# A nanobody against a nuclear transport factor 2 family protein

## The starting design

The target is a nuclear transport factor 2 family protein from Cyclobacteriaceae, possibly a single domain of it. The binder is a nanobody, numbered sequentially along its chain. All structures and outcomes here are computed predictions, with no experimental check.

Target sequence: MNQTQKQIASDFSLGNFAEVFEYMADNIRWEIIGEQTLEGKEMVKTHCQNIATYFQSVSTDFKIHQTIEENGKVAIIGLGEFIREGKTVSKISACDVYQFDSENKISSISSYCIEVFKTKNP

Starting design: QVQLQESGGGLVQAGGSLRLSCAVSGISVTAAQLYWYRQAPGKQRELVAIIETDGDTYYADSAKGRFTISRDNTKNTVYLQMDNLKPEDTAVYYCNAIRFLAIYWGQGTQVTVSS

Backbone model:
Amino acid sequence: MNQTQKQIASDFSLGNFAEVFEYMADNIRWEIIGEQTLEGKEMVKTHCQNIATYFQSVSTDFKIHQTIEENGKVAIIGLGEFIREGKTVSKISACDVYQFDSENKISSISSYCIEVFKTKNP
Amino acid sequence: QVQLQESGGGLVQAGGSLRLSCAVSGISVTAAQLYWYRQAPGKQRELVAIIETDGDTYYADSAKGRFTISRDNTKNTVYLQMDNLKPEDTAVYYCNAIRFLAIYWGQGTQVTVSS
């Protein structure tokens, strides 16, 4: 099935990782800015599975506010809300920047995450 | 470089108590969600307790009323106080930190509860 770059990027940012696996370059690089860098399709897939396990422990609501596309690059800008037992435990403003290669596969992802929900515990 | 290092495991008789520690470096314990997981031989890793960035705590049914997760922000350390231990609590206990999309694991500490 042939998917647009916008659709592929949106699925990844929304946490629909299974939909994206076939569109990852073998040497994909995922940089979670300031935190971790993941190299290669196997490592990225394993990390996605770990994130998906965490998402089973919370209810998630990610809203895409803006999408920017230009010359094989996609930026997905949105706000994620994470809820555990009826309480918002995290609210994240995120920008995920995707680079696609000539074979319509993701070659890099840069994820910028900023917490925008005040916590009770400094 | 984020690192998590568990300690405090050991052998204890049923009904006894143990306190596990997870020393955290590279991030503040208030900047991440901190978890205790455990894995018994031949079983899947299971959640035990969570402490959120705001200090709220959550427990698996098997831990409620017997285990307490806490943290000491000045020592950058997370604790699991385990009381009224049972043989079924025997497992390797793991500290885990989640910060946004980043995931960090400790090496684990063995807890053995004898009958």

The binder's CDR3 lies across the target's strands and helix. Its Phe100 and Leu101 meet a largely hydrophobic surface that includes Trp30, Ile32, Ile92 and Cys113, while its Arg99 and Tyr104 engage target Glu35. Binder Gln33, Tyr35 and Ile98 surround target Tyr54. In CDR2, Glu52 forms a salt bridge with target Arg84, and Asp54 and Asp56 with target Lys87.

Each trial makes substitutions in the reference, the best design so far. The reference changes only where stated.

## CDR2 and the surrounding contacts

The predicted verdict on Thr53Tyr with Tyr58Trp, both in CDR2, is reduced binding. The new Tyr53 reaches target Ser90, but Trp58 trades packing against target Arg84 and Glu85 for a hydrogen bond to Glu85. Binder Tyr104 also leaves target Gln36. The lost packing may outweigh the new contacts.

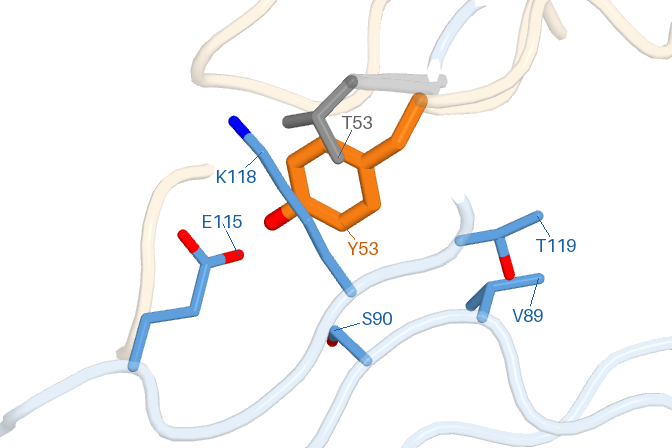
Thr53Tyr near target Val89, Ser90 and Glu115, with the old side chain gray, the new one orange and target residues blue. The close-ups each come from a single predicted structure, whose polar contacts are dashed; the text follows the consensus of the predictions, so the two can differ.

In comparison to the reference, the binder carrying Tyr35Lys in CDR1 shows a predicted loss of affinity. The tyrosine rests against target Tyr54, whereas lysine finds no lasting partner, and binder Tyr104 again leaves target Gln36. A flexible, charged chain is probably a poor stand-in for the ring.

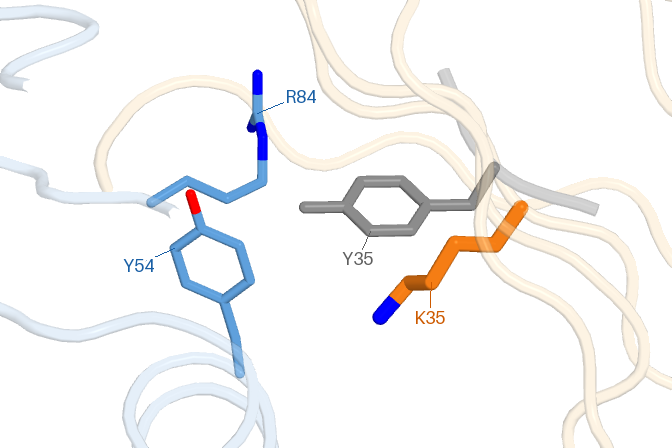
Tyr35Lys beside target Tyr54 and Arg84.

The modelled interaction of the Thr30Asn, Tyr58Phe and Arg99Tyr variant loses much of its strength against the reference. The variant cannot be placed reliably, so its contacts are unknown. Losing the salt bridge from CDR3 Arg99 to target Glu35 is a plausible cause, although the CDR1 and CDR2 changes may contribute.

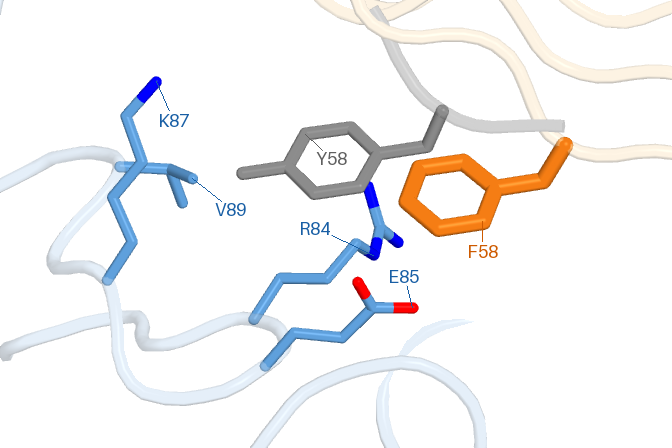
Tyr58Phe beside target Arg84, Glu85 and Lys87.

The computed verdict on Thr53Ala, Gly55Asn and Ile98Thr is essentially unchanged binding. The two CDR2 positions only graze the target beforehand and make no stable contact afterwards. In CDR3, threonine keeps isoleucine's packing on target Tyr54, suggesting that a smaller branched side chain suffices.

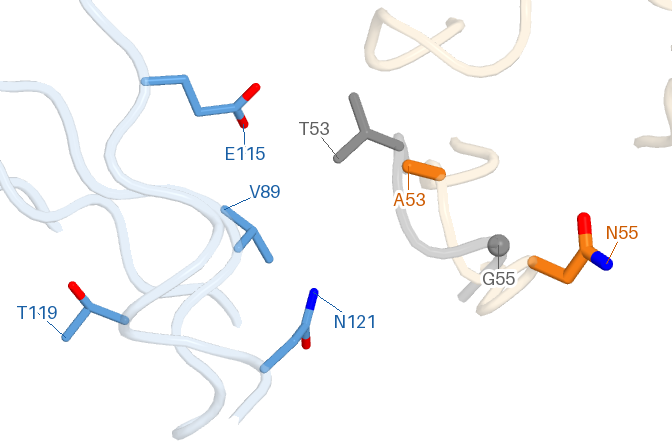
Thr53Ala and Gly55Asn near target Val89, Glu115 and Asn121.

Compared with the reference, the binder carrying Ile50Glu, Asp56Trp and Leu101Ser shows about the same predicted affinity. Position 50 lets go of target Arg84, while Trp56 packs there and gives up the salt bridge to target Lys87. Binder Asp54 switches from Lys87 to Arg84. In CDR3, Ser101 loses target Ile51 and Cys113 but keeps Trp30, Ile32 and the backbone hydrogen bond to His47. Gains and losses may cancel.

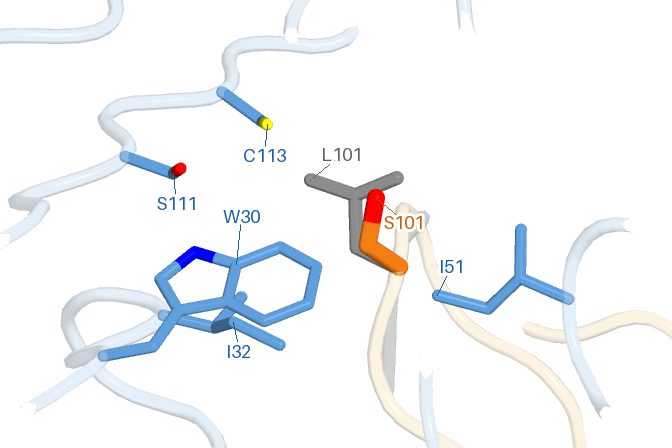
Leu101Ser among target Trp30, Ile32, Ile51 and Cys113.

## The CDR3 tip and CDR1

The interaction made by the Ala102Lys variant is predicted to be far weaker than that of the reference. This CDR3 alanine sits against target Glu35 and Gln36, and with lysine no dependable binding arrangement emerges. Despite the nearby negative charge, there is probably too little room for a long side chain.

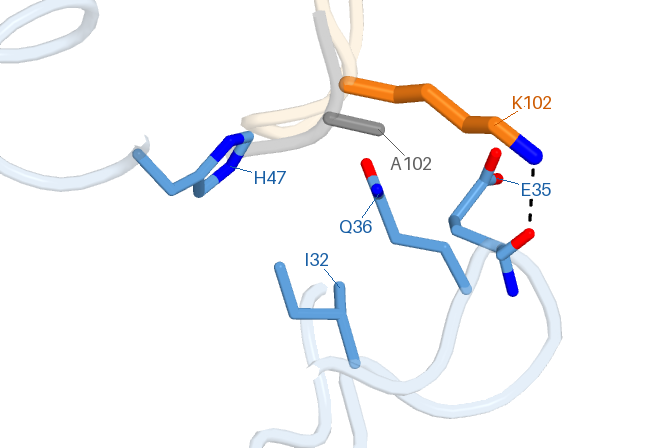
Ala102Lys beside target Glu35, Gln36 and His47.

The predicted verdict on Thr30Val is roughly unchanged binding. Neither residue holds a contact with the target, so swapping a hydroxyl for a methyl at this CDR1 position seems to matter little.

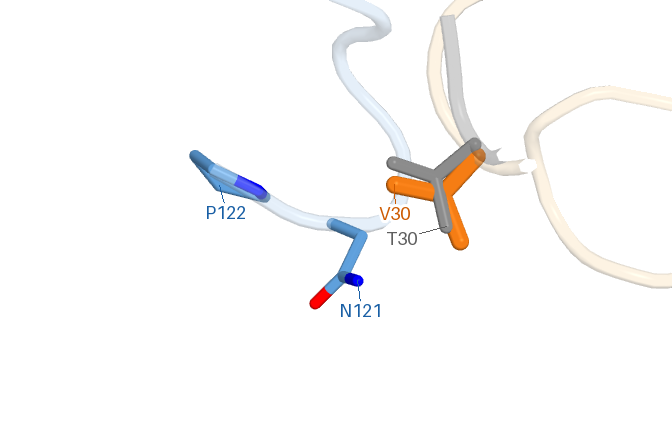
Thr30Val near target Asn121 and Pro122.

In comparison to the reference, the binder carrying Tyr58Arg, Phe100Leu and Ile103Val shows a predicted gain in affinity, and it becomes the new reference. Arg58 adds a salt bridge to target Glu85 and a hydrogen bond to the backbone of Arg84, though it lies near that residue's positive charge. Leu100 keeps the packing on target Ile92, Cys113 and Glu115. Val103 retains target Gln36, His47 and Asn50 but loses Ile51. Between them, binder Leu101 moves from target Ile32, Ile51 and Cys113 toward Phe82. Smaller side chains may seat CDR3 better, but no single substitution can be credited.

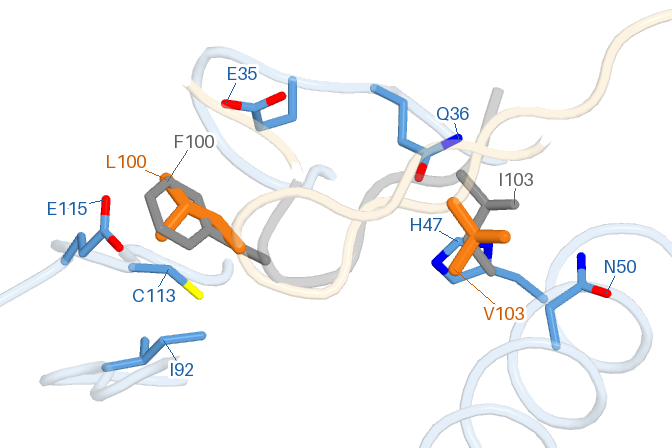
Phe100Leu and Ile103Val near target Gln36, His47, Asn50, Ile92, Cys113 and Glu115.

The modelled interaction of the Gln33Met and Val103Tyr variant is much weaker than that of the reference. No trustworthy placement is found. Methionine cannot reproduce the hydrogen bond from Gln33 to target Tyr54, and tyrosine may be too bulky where valine meets target His47 and Asn50.

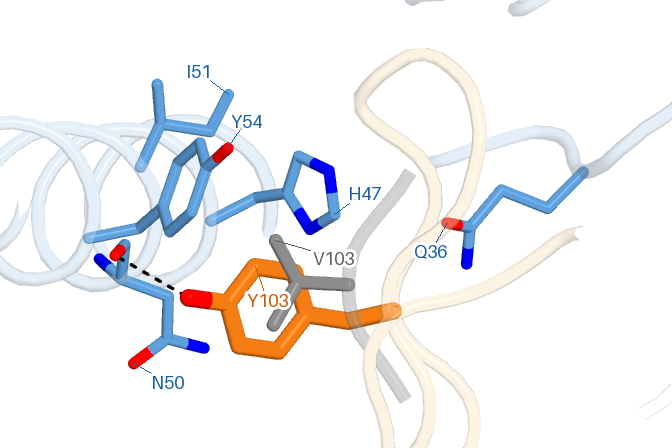
Val103Tyr beside target Gln36, His47, Asn50 and Ile51.

## Around target Tyr54 and Arg84

The computed verdict on Tyr35Phe with Glu52Asn is greatly reduced binding. In this reference, both original residues make polar contacts with target Arg84. Phe35 lacks the hydroxyl and packs on target Tyr54 instead, while neutral Asn52 touches Arg84 without a salt bridge. Binder Asp54 turns to Arg84, and both it and Asp56 lose target Lys87. Disruption of this polar network probably explains the drop.

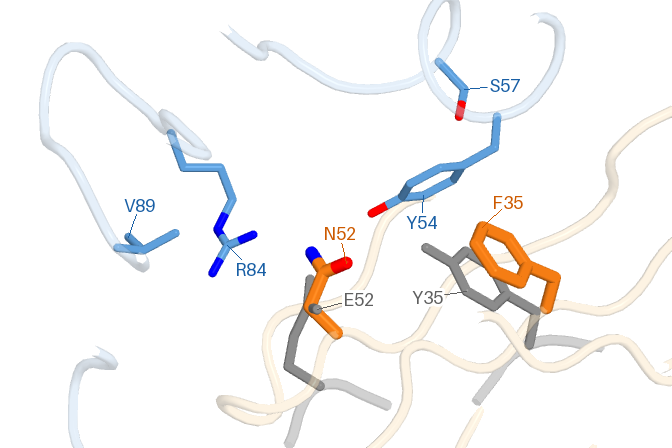
Tyr35Phe and Glu52Asn near target Tyr54, Ser57, Arg84 and Val89.

Against the reference, the binder carrying Tyr35Val, Leu100Glu and Ala102Gly shows a large predicted loss of affinity. The binder shifts, with Val35 out of contact and Gly102 only brushing target Gln36 and His47. Glu100 puts a charge against target Phe82, Ile92 and Cys113, which is likely costly on such a nonpolar surface. Any of these substitutions could contribute.

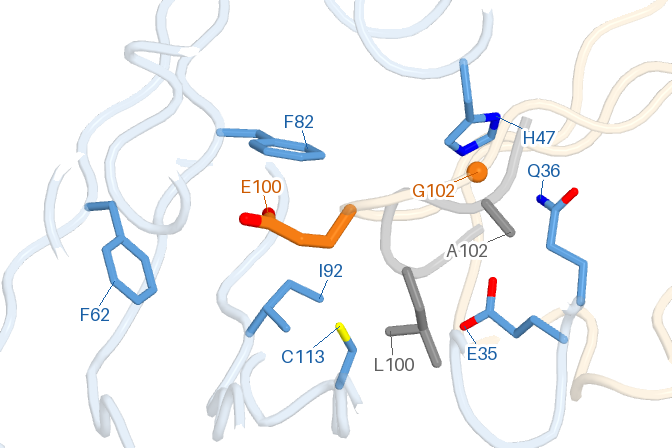
Leu100Glu and Ala102Gly near target Glu35, Gln36, Phe82, Ile92 and Cys113.

The interaction made by the Ile50Gln and Ile98Leu variant is predicted to lose a great deal of strength. The original isoleucines pack on target Arg84 and Tyr54 respectively, and the variant's position is too uncertain to read new contacts. Position 98 may prefer branching next to the backbone, which threonine has and leucine lacks, but Ile50Gln could also be responsible.

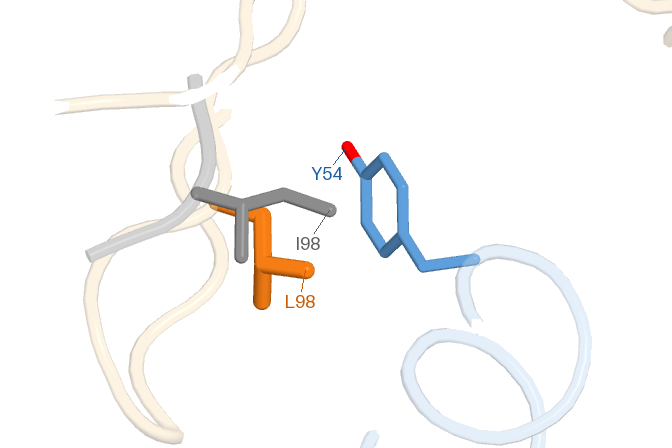
Ile98Leu beside target Tyr54.

The predicted verdict on Glu52Asp is improved binding, and this variant becomes the reference. Aspartate keeps both the salt bridge to target Arg84 and the packing on Val89. Binder Tyr35 gains packing and a hydrogen bond with target Ser57, framework Tyr37 reaches target Thr53, and Arg58 no longer crowds the charge of target Arg84. The shorter acid may let this face of the nanobody settle closer.

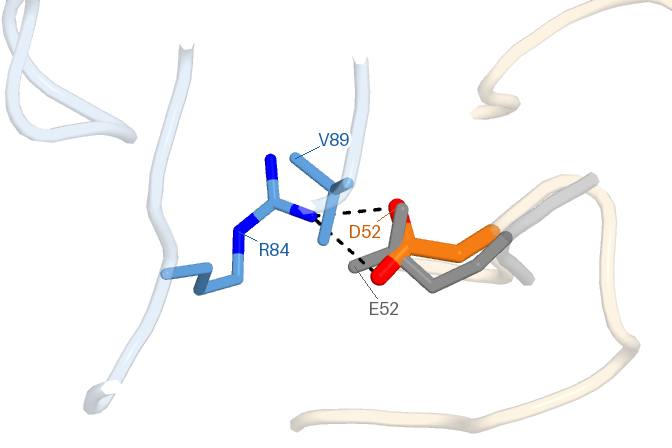
Glu52Asp beside target Arg84 and Val89.

## The CDR2 turn and the flanks of CDR3

In comparison to the reference, the binder carrying Asp54Asn and Asp56Phe shows a steep fall in predicted affinity. Both salt bridges to target Lys87 disappear: Asn54 only skims the target, and Phe56 lies on target Arg84. The binder shifts, losing the bonds from Gln33 to target Tyr54 and from Tyr35 to target Ser57. An aromatic residue at 56 was tolerated earlier with Asp54 present, so the turn may need at least one acid.

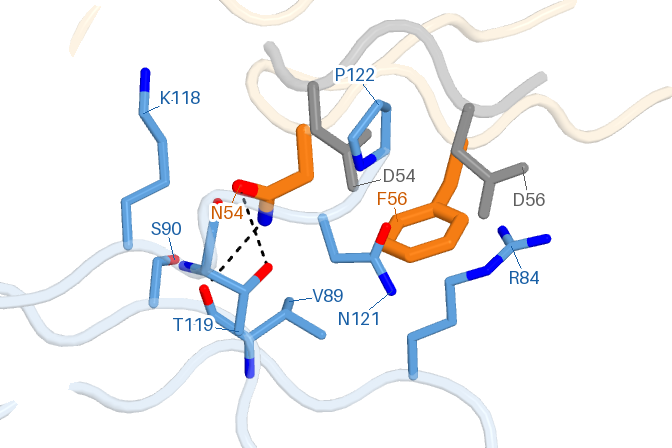
Asp54Asn and Asp56Phe near target Arg84, Val89, Thr119 and Pro122.

The modelled interaction of the Tyr35Val and Tyr104Phe variant is far weaker than that of the reference. Val35 loses target Tyr54, Ser57 and Arg84. Phe104 still packs on target Gln36 but cannot hydrogen bond to the side chain or backbone of Glu35. The binder moves, plausibly because these polar anchors are gone.

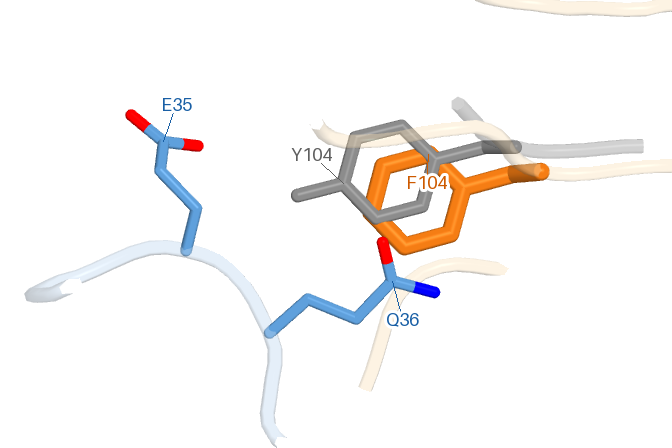
Tyr104Phe beside target Glu35 and Gln36.

The computed verdict on Arg58Tyr with Ile98Val is improved binding, making this variant the reference. The restored Tyr58 gives up the salt bridge to target Glu85 but packs on both Arg84 and Glu85. Val98 stays against target Tyr54, consistent with a preference for branching next to the backbone. The contacts do not show which substitution supplies the gain.

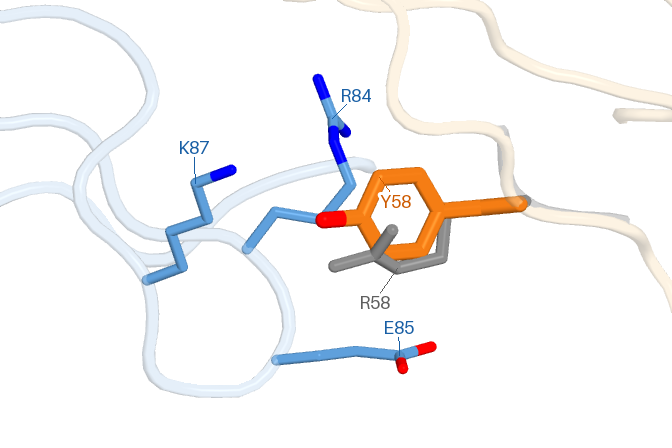
Arg58Tyr beside target Arg84, Glu85 and Lys87.

## The whole complex

The best design carries Glu52Asp, Ile98Val, Phe100Leu and Ile103Val. It is predicted to bind far better than the starting design, with a confidently modelled interface.

Final design: QVQLQESGGGLVQAGGSLRLSCAVSGISVTAAQLYWYRQAPGKQRELVAIIDTDGDTYYADSAKGRFTISRDNTKNTVYLQMDNLKPEDTAVYYCNAVRLLAVYWGQGTQVTVSS

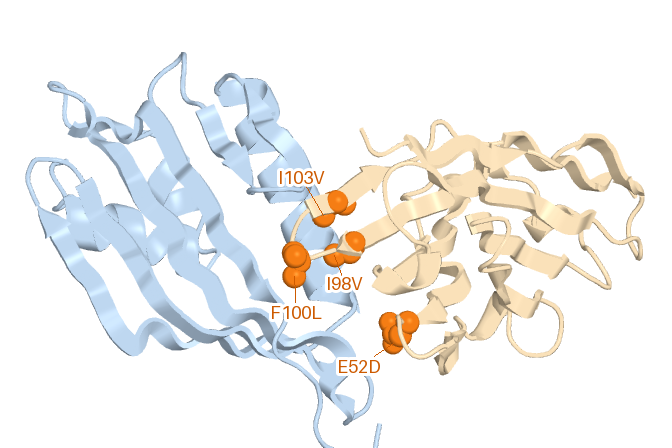
The final complex, with the target pale blue, the binder pale orange and side chains that differ from the start as orange spheres.

## What the target wants

At target Arg84 and Lys87, the predictions favor an acidic CDR2: a short aspartate at binder position 52, supported by Asp54 and Asp56, with Ile50 and Tyr58 packing alongside. Around target Tyr54 and Ser57, they favor binder Gln33, a small branched residue at 98 and tyrosine at 35, where every variant with a replacement fares worse.

In CDR3, they favor compact nonpolar side chains: leucine at 100 against target Ile92 and Cys113, alanine at 102 and valine at 103. Binder Arg99 and Tyr104 supply the charge and hydroxyl that hold target Glu35. Position 101 appears more forgiving, and position 30 tolerates valine.

The predictions argue most directly against lysine at 35 or 102. From combined substitutions, and so less certainly, they also discourage bulk at 103, a charge at 100, removing the tyrosine hydroxyls at 35 and 104, and neutralizing position 52 or both acids of the CDR2 turn.